The target was ribosomal-protein-alanine N-acetyltransferase from Nitrospirales, or possibly one domain of it. The site was a set of strands and neighbouring loops with a helix at the edge, carrying a mix of aromatic and charged side chains.

Target sequence: MNADQKKTPEPELGQAHGLQRATANHWAIQRATLGNLDGLVALEEACFSVPWSRKSFEAELEGNQFSRVLMIPHPEDELKVQAIGYICAWIIFEEIRFLNVAVHPEFRRQGLARQLIGEALRLGREAGCCRGMLEVRETNAAAKNLYESFQFLAYATRKSYYTNPTEDAILMTLESLSTPQTERREERGNPVNNHSSIHTVS

The starting design was a 73-residue minibinder: MSEEELQIENFMDWARDEHEHFKGGGELSEKEKKIVVDYLLDAFERFVDNFSDELAEKIYERLKEFAKEILEE

The two are predicted to dock like this:
Amino acid sequence: MNADQKKTPEPELGQAHGLQRATANHWAIQRATLGNLDGLVALEEACFSVPWSRKSFEAELEGNQFSRVLMIPHPEDELKVQAIGYICAWIIFEEIRFLNVAVHPEFRRQGLARQLIGEALRLGREAGCCRGMLEVRETNAAAKNLYESFQFLAYATRKSYYTNPTEDAILMTLESLSTPQTERREERGNPVNNHSSIHTVS
Amino acid sequence: MSEEELQIENFMDWARDEHEHFKGGGELSEKEKKIVVDYLLDAFERFVDNFSDELAEKIYERLKEFAKEILEE
């Protein structure tokens, strides 16, 4: 069984085209609700060639017992229904697991993924989590570097976990949750999108 | 082994690995067993559309049997 994921290439650090709002290095983060469903689906389709289905997002937003979905609304959307970034995490026992993280291509390299990850870790700590876990394609150096900046460390490899193309996953763990660095002035190795799906096997 | 059988066993290997991970070399309480079973079933449901209907049904049957084994431990 393999995850069917594709990563959008980029982002590049320092690209600030059309986002002076990023000069404050603070993005508004909110919990996603069913009112955000269309926006999350559209963002997912802009980010991945094999996106999660609408049904999958709906299930996450209706609140299966594990799910936490955070999003960043488009800064010009006064209704806060469009998304330019999201993270889907599951909390089980003392672990927070990152399932998906996505940032709209036009908003990459502006700290969105870092702030989403930091907020997810904060929620995990408040929920009693002591450990974070995720999977990433072994070739996704940008995501690995970003997770390492949060002190995630590789601990295992799962062979042929991903498909399209077939690729091993690096499993990463954060053994002690600490306050995330969500307000750093410096961003390094901004992540690309990541699915942790294992369900297209070959 | 057929391609279908390989996909079933790969999913079940993942499910068994997750169960062992949460056990951590120990034992799960009755409440924790139910949580692990819910987790495995919910994870499968998120990705069921990636399988043909026939394959999804076979994996689900295997997963339900495994869930019963977990609950009966």

All structures and outcomes here were computed by a predictive model, and none was measured in an assay. Each step was compared with the parent, the best design up to that point.

The first step was F22H, in the binder's first helix, where Phe22 lay against the target's Ile92 and Phe93. This edit was predicted to impair binding. Histidine reached the same residues, but the pose shifted, and the binder's Tyr39 lost its hydrogen bond to the target's Arg97 while its Asp49 gained a salt bridge to Lys55. A smaller, polar ring probably suited this hydrophobic patch less well.

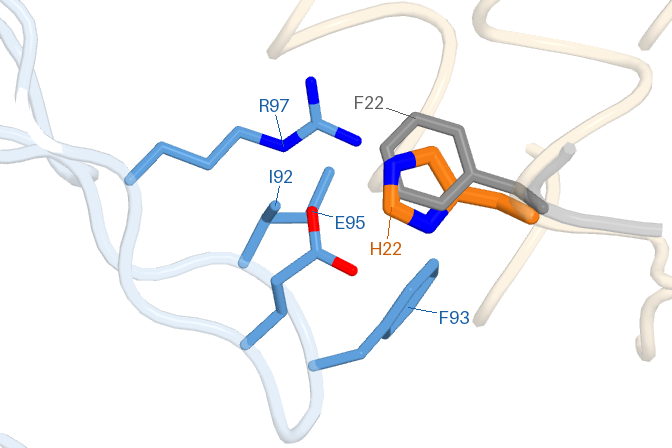
F22H, with the old side chain in gray, the new one in orange, and target residues Ile92, Phe93, Glu95 and Arg97 in blue. Here and below, any dashes link polar atoms that lie close in one sampled model; the discussion ignores those that don't recur across predictions.

Y39W changed the second helix, where Tyr39 rested on the target's Phe66, Trp90 and Ile92 and hydrogen-bonded to Arg97. The variant was expected to be a weaker binder. Tryptophan touched the same residues without the hydrogen bond, and the binder moved, suggesting that the larger ring fitted poorly.

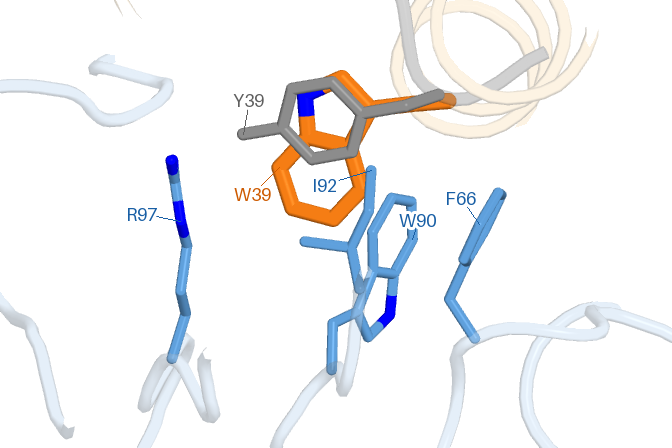
Y39W beside the target's Phe66, Trp90, Ile92 and Arg97.

I35A and D38G came together in the second helix. Ile35 had contacted the target's Phe66, Ile92 and Phe93, while Asp38 lay against Phe66 and hydrogen-bonded to Gln65. The pair was predicted to impair binding severely. Alanine reached only Phe93, and glycine merely grazed Phe66. Lost packing, the lost hydrogen bond and glycine's poor helix propensity could all have contributed.

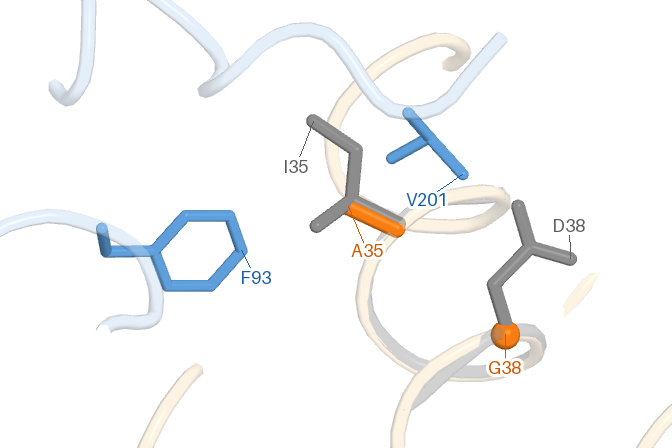
I35A and D38G near the target's Phe93 and Val201, with the old binder superposed on the new pose.

Next came W14F with N50H. Trp14, in the first helix, leaned on the target's Ile198, and the loop residue Asn50 had no lasting target contact. Predicted binding stayed about the same. Phe14 only brushed the target's Arg158 and His50 found no steady partner, so the tryptophan's packing seemed to be worth little.

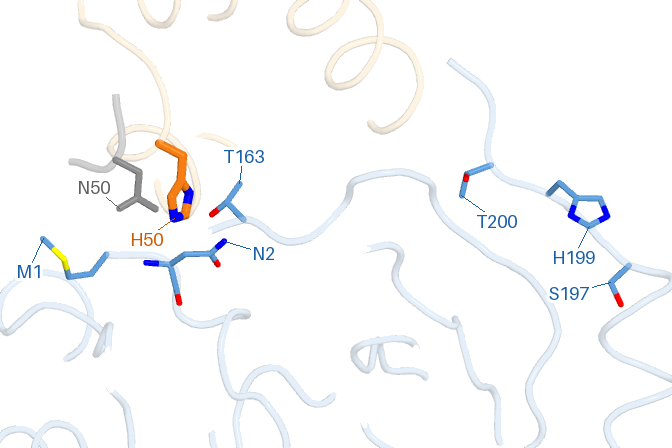
N50H, with target residues including Thr163, Ser197, His199 and Thr200.

E32Q removed a charge in the second helix, where Glu32 touched the target's Phe93. The variant was expected to bind about as well as the parent. Glutamine kept the contact, which apparently did not need a negative charge.

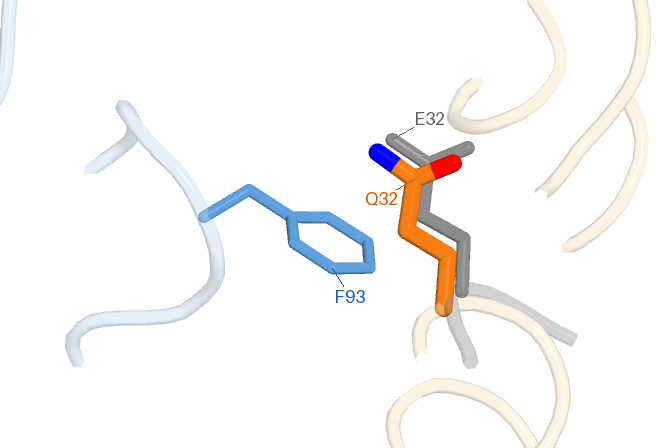
E32Q next to the target's Phe93.

D49N altered a second-helix aspartate that only skimmed the target's Ser53 and Lys55. No real change in binding was predicted. Asparagine still brushed Ser53, and the slight contact with Lys55 had probably added little.

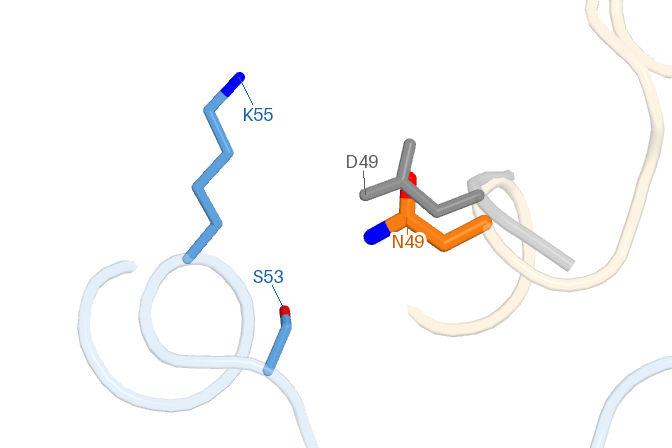
D49N with the target's Ser53 and Lys55.

The following step paired D49N with E32D, shortening the glutamate that touched the target's Phe93. Together they left predicted binding essentially level. Asp32 still reached Phe93 and Asn49 grazed Ser53, although the binder's Asp42 slipped off the target's Phe66. Position 32 appeared to tolerate a shorter side chain.

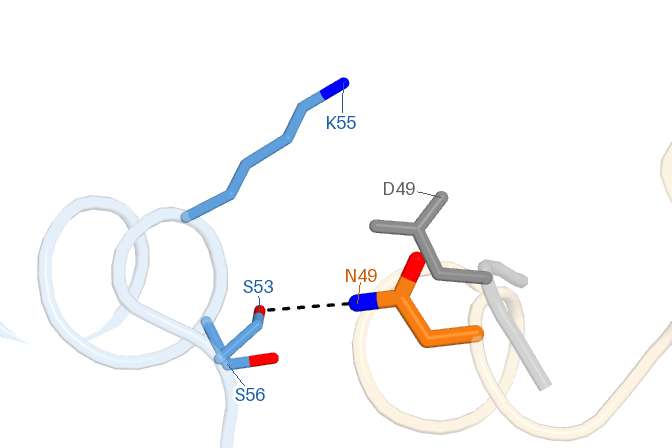
D49N near the target's Ser53, Lys55 and Ser56.

Y39F removed the hydroxyl through which Tyr39 bonded to the target's Arg97. This design was expected to be neither a stronger nor a weaker binder. Phenylalanine kept the packing against Phe66, Trp90 and Ile92. The ring therefore seemed to matter more than the hydrogen bond, and losing that bond was unlikely to explain the F22H or Y39W results.

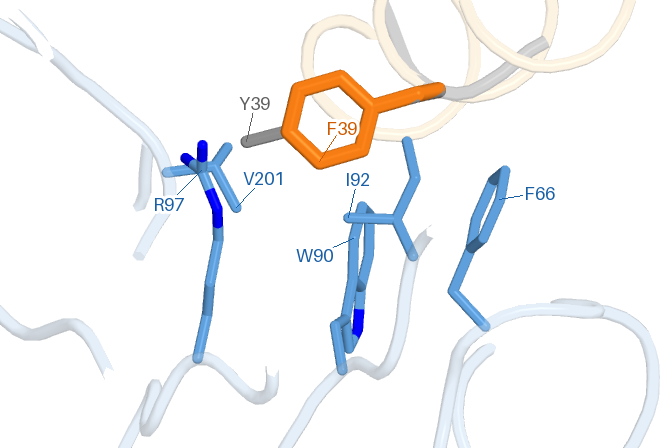
Y39F among the target's Phe66, Trp90, Ile92 and Arg97.

D42N and E45R were made together in the second helix. Asp42 sat against the target's Phe66 and Trp90, and Glu45 had no stable contact. The combination was predicted to improve binding and became the new parent. Asn42 lay against Asn64 and Trp90, while Arg45 still had no regular partner. A neutral amide may have been easier to bury beside an aromatic ring, or the less negative helix may have suited the surface near the target's Glu60. Neither edit was tested alone, so neither could take the credit.

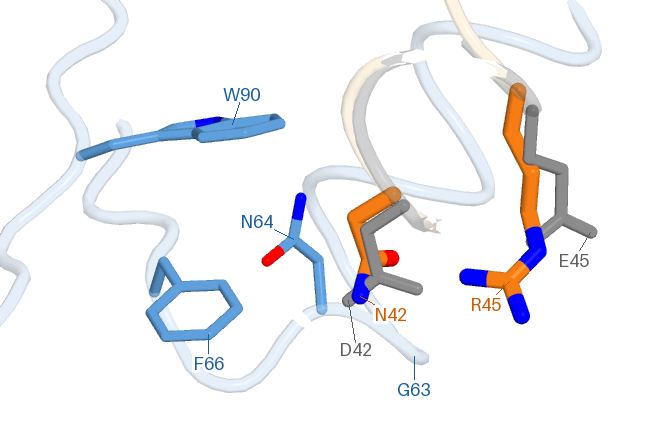
D42N and E45R, with the target's Gly63, Asn64, Phe66 and Trp90.

On this parent, I35Y and Y39T replaced residues that both touched the target's Phe66 and Ile92, with Ile35 also meeting Phe93 and Tyr39 meeting Trp90 and Arg97. The result was expected to be a far weaker binder. The model could not place it with confidence, so no new contacts could be read. Crowding at 35, the missing ring at 39, or both may have disrupted the hydrophobic packing.

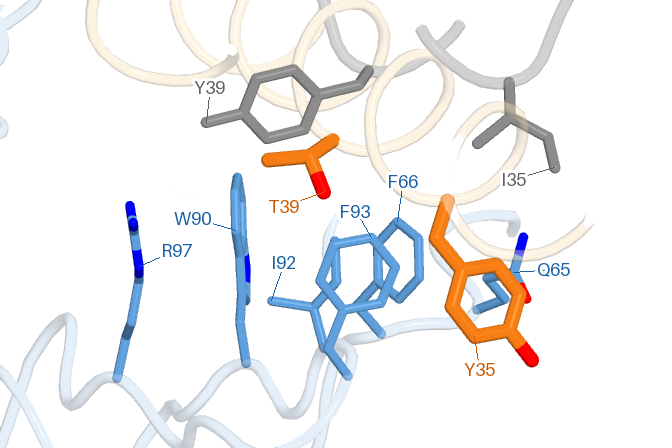
I35Y and Y39T, with target residues including Phe66, Trp90, Ile92 and Phe93.

D38N neutralised the aspartate that hydrogen-bonded to the target's Gln65 and touched Phe66. The prediction was that this would impair binding. Asparagine stayed against Phe66 but lost the bond to Gln65, plausibly because an amide is a poorer acceptor than a carboxylate. Glycine had lost the same bond earlier.

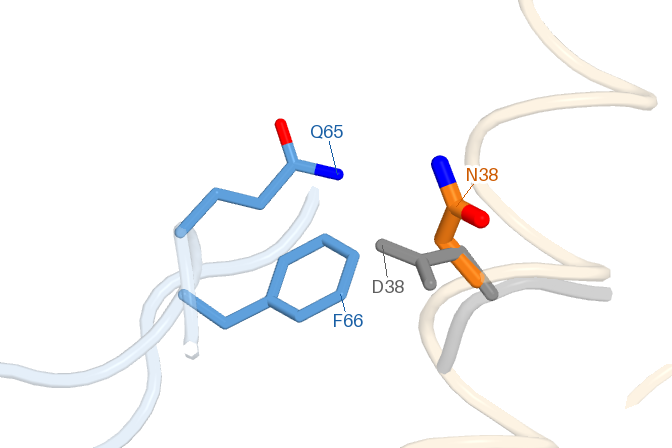
D38N beside the target's Gln65 and Phe66.

E3H was then combined with Y39F. Glu3, early in the first helix, had no persistent target contact, and Tyr39 still held its aromatic packing and its bond to the target's Arg97. Binding was predicted to be much the same. His3 made no steady contact and Phe39 retained the packing, again suggesting that the hydroxyl was dispensable.

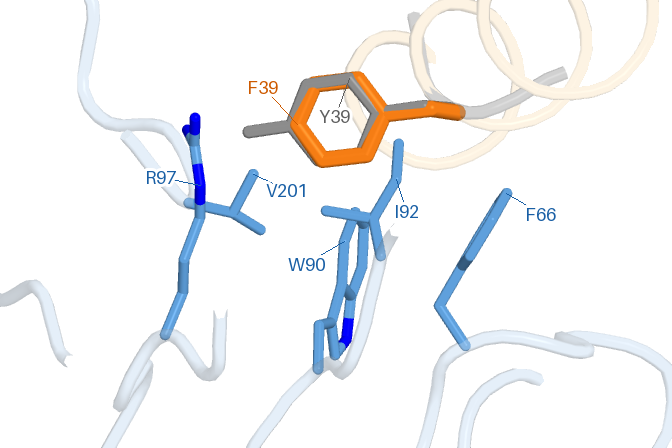
Y39F with the target's Phe66, Trp90, Ile92, Arg97 and Val201.

W14K replaced a tryptophan that, in this parent, made only glancing contact with the target's Arg158. The variant was expected to be a stronger binder and was carried forward. Lys14 formed a salt bridge with the target's Glu135 and lay along Arg158, Tyr161 and Ser202. As the pose shifted, the binder gained hydrogen bonds from Asn10 to the Ser160 backbone, Asn42 to Asn64 and Arg46 to Ser56, while its Ala43 left Trp90. The salt bridge, which neither aromatic residue could offer, probably helped outweigh the like charge of Arg158 nearby.

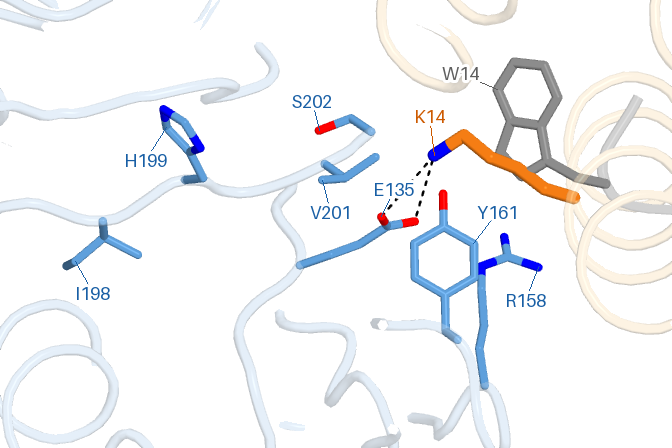
W14K, with target residues including Glu135, Arg158, Tyr161 and Ser202.

E32D was tried alone, at the glutamate still touching the target's Phe93. It made no appreciable difference to predicted binding. Aspartate held the contact, in keeping with a tolerant position at the rim.

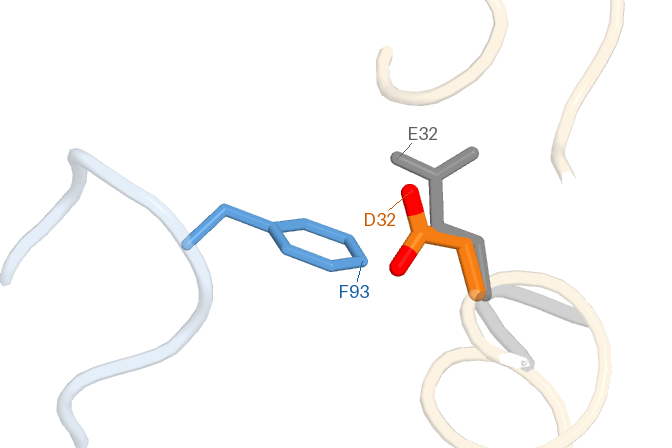
E32D next to the target's Phe93.

F22T put a small, branched residue where Phe22 covered the target's Ile92 and Phe93. A large loss of binding was predicted. Threonine reached only Phe93, and in the altered pose the binder's Asp49 lost a hydrogen bond to the target's Ser53 backbone, though Ala43 regained Trp90. Taken with F22H, this suggested that the position needed both bulk and hydrophobicity.

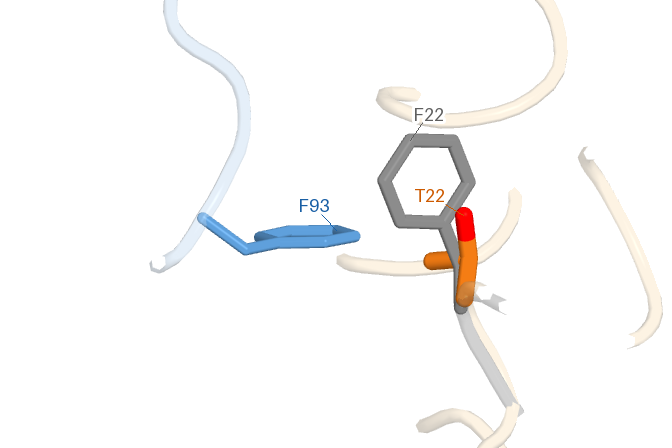
F22T near the target's Phe93, with the old binder superposed on the new pose.

F47Y added a hydroxyl to a second-helix ring that rested on the target's Tyr161. This design was expected to be a weaker binder than its parent. Tyr47 met the target's His195 instead, and the first helix lost the Asn10 bond to Ser160, the Lys14 salt bridge to Glu135 and the His21 packing on Met133. The hydroxyl may have been hard to accommodate without moving that helix.

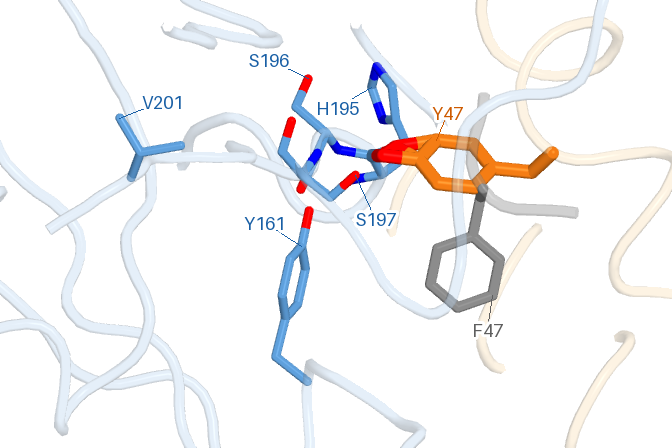
F47Y, with target residues including Tyr161, His195 and Val201.

R46N shortened a second-helix arginine that stretched across the target's Trp52, Trp90 and Leu99 and hydrogen-bonded to Ser56. Predicted binding was roughly unchanged. Asn46 touched only Trp90, which the binder's Ala43 also regained. The contacts did not explain why losing so much cost so little.

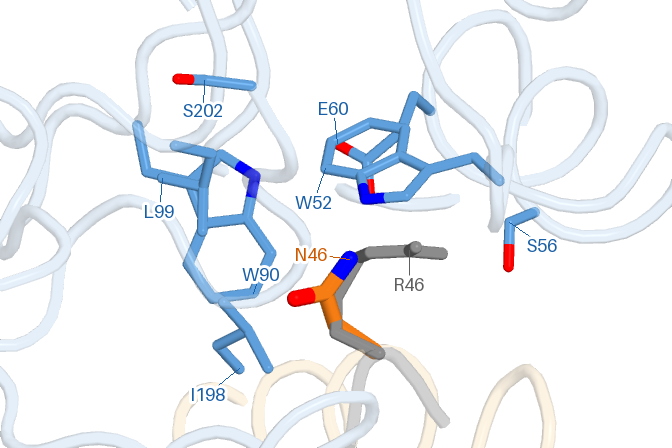
R46N, with target residues including Trp52, Ser56, Trp90 and Leu99.

The best design overall carried W14K, D42N and E45R. It had a confidently modelled interface and was expected to be a much stronger binder than the starting design.

Final sequence: MSEEELQIENFMDKARDEHEHFKGGGELSEKEKKIVVDYLLNAFRRFVDNFSDELAEKIYERLKEFAKEILEE

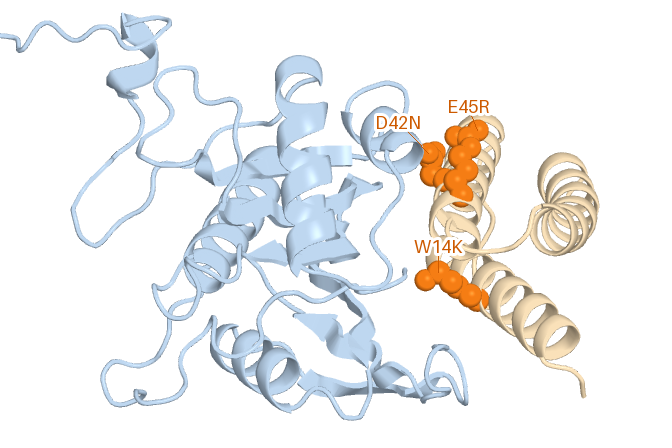
The final complex, with the target in pale blue, the binder in pale orange, and side chains that differ from the start as orange spheres.

The predictions favored hydrophobic cover for the target's Phe66, Trp90, Ile92 and Phe93. On the binder, that meant phenylalanine at 22, tyrosine or phenylalanine at 39, and probably isoleucine at 35, which was only changed in pairs. Around this core they favored Asp38 facing the target's Gln65, Lys14 reaching Glu135, Phe47 against Tyr161, and the Asn42 and Arg45 pair. Binder residues Asp17, Glu18 and His21 met the target's Arg158, Arg97 and Glu95 respectively, but went untested. Positions 3, 32, 46, 49 and 50 tolerated the edits tried, although Asp49 was edited only before it formed its final hydrogen bonds to Ser53 and Ser56. The changes to avoid, by these predictions, were a small or polar residue at 22, tryptophan at 39, loss of the carboxylate at 38, a hydroxyl on the ring at 47, and the pairs I35A with D38G and I35Y with Y39T.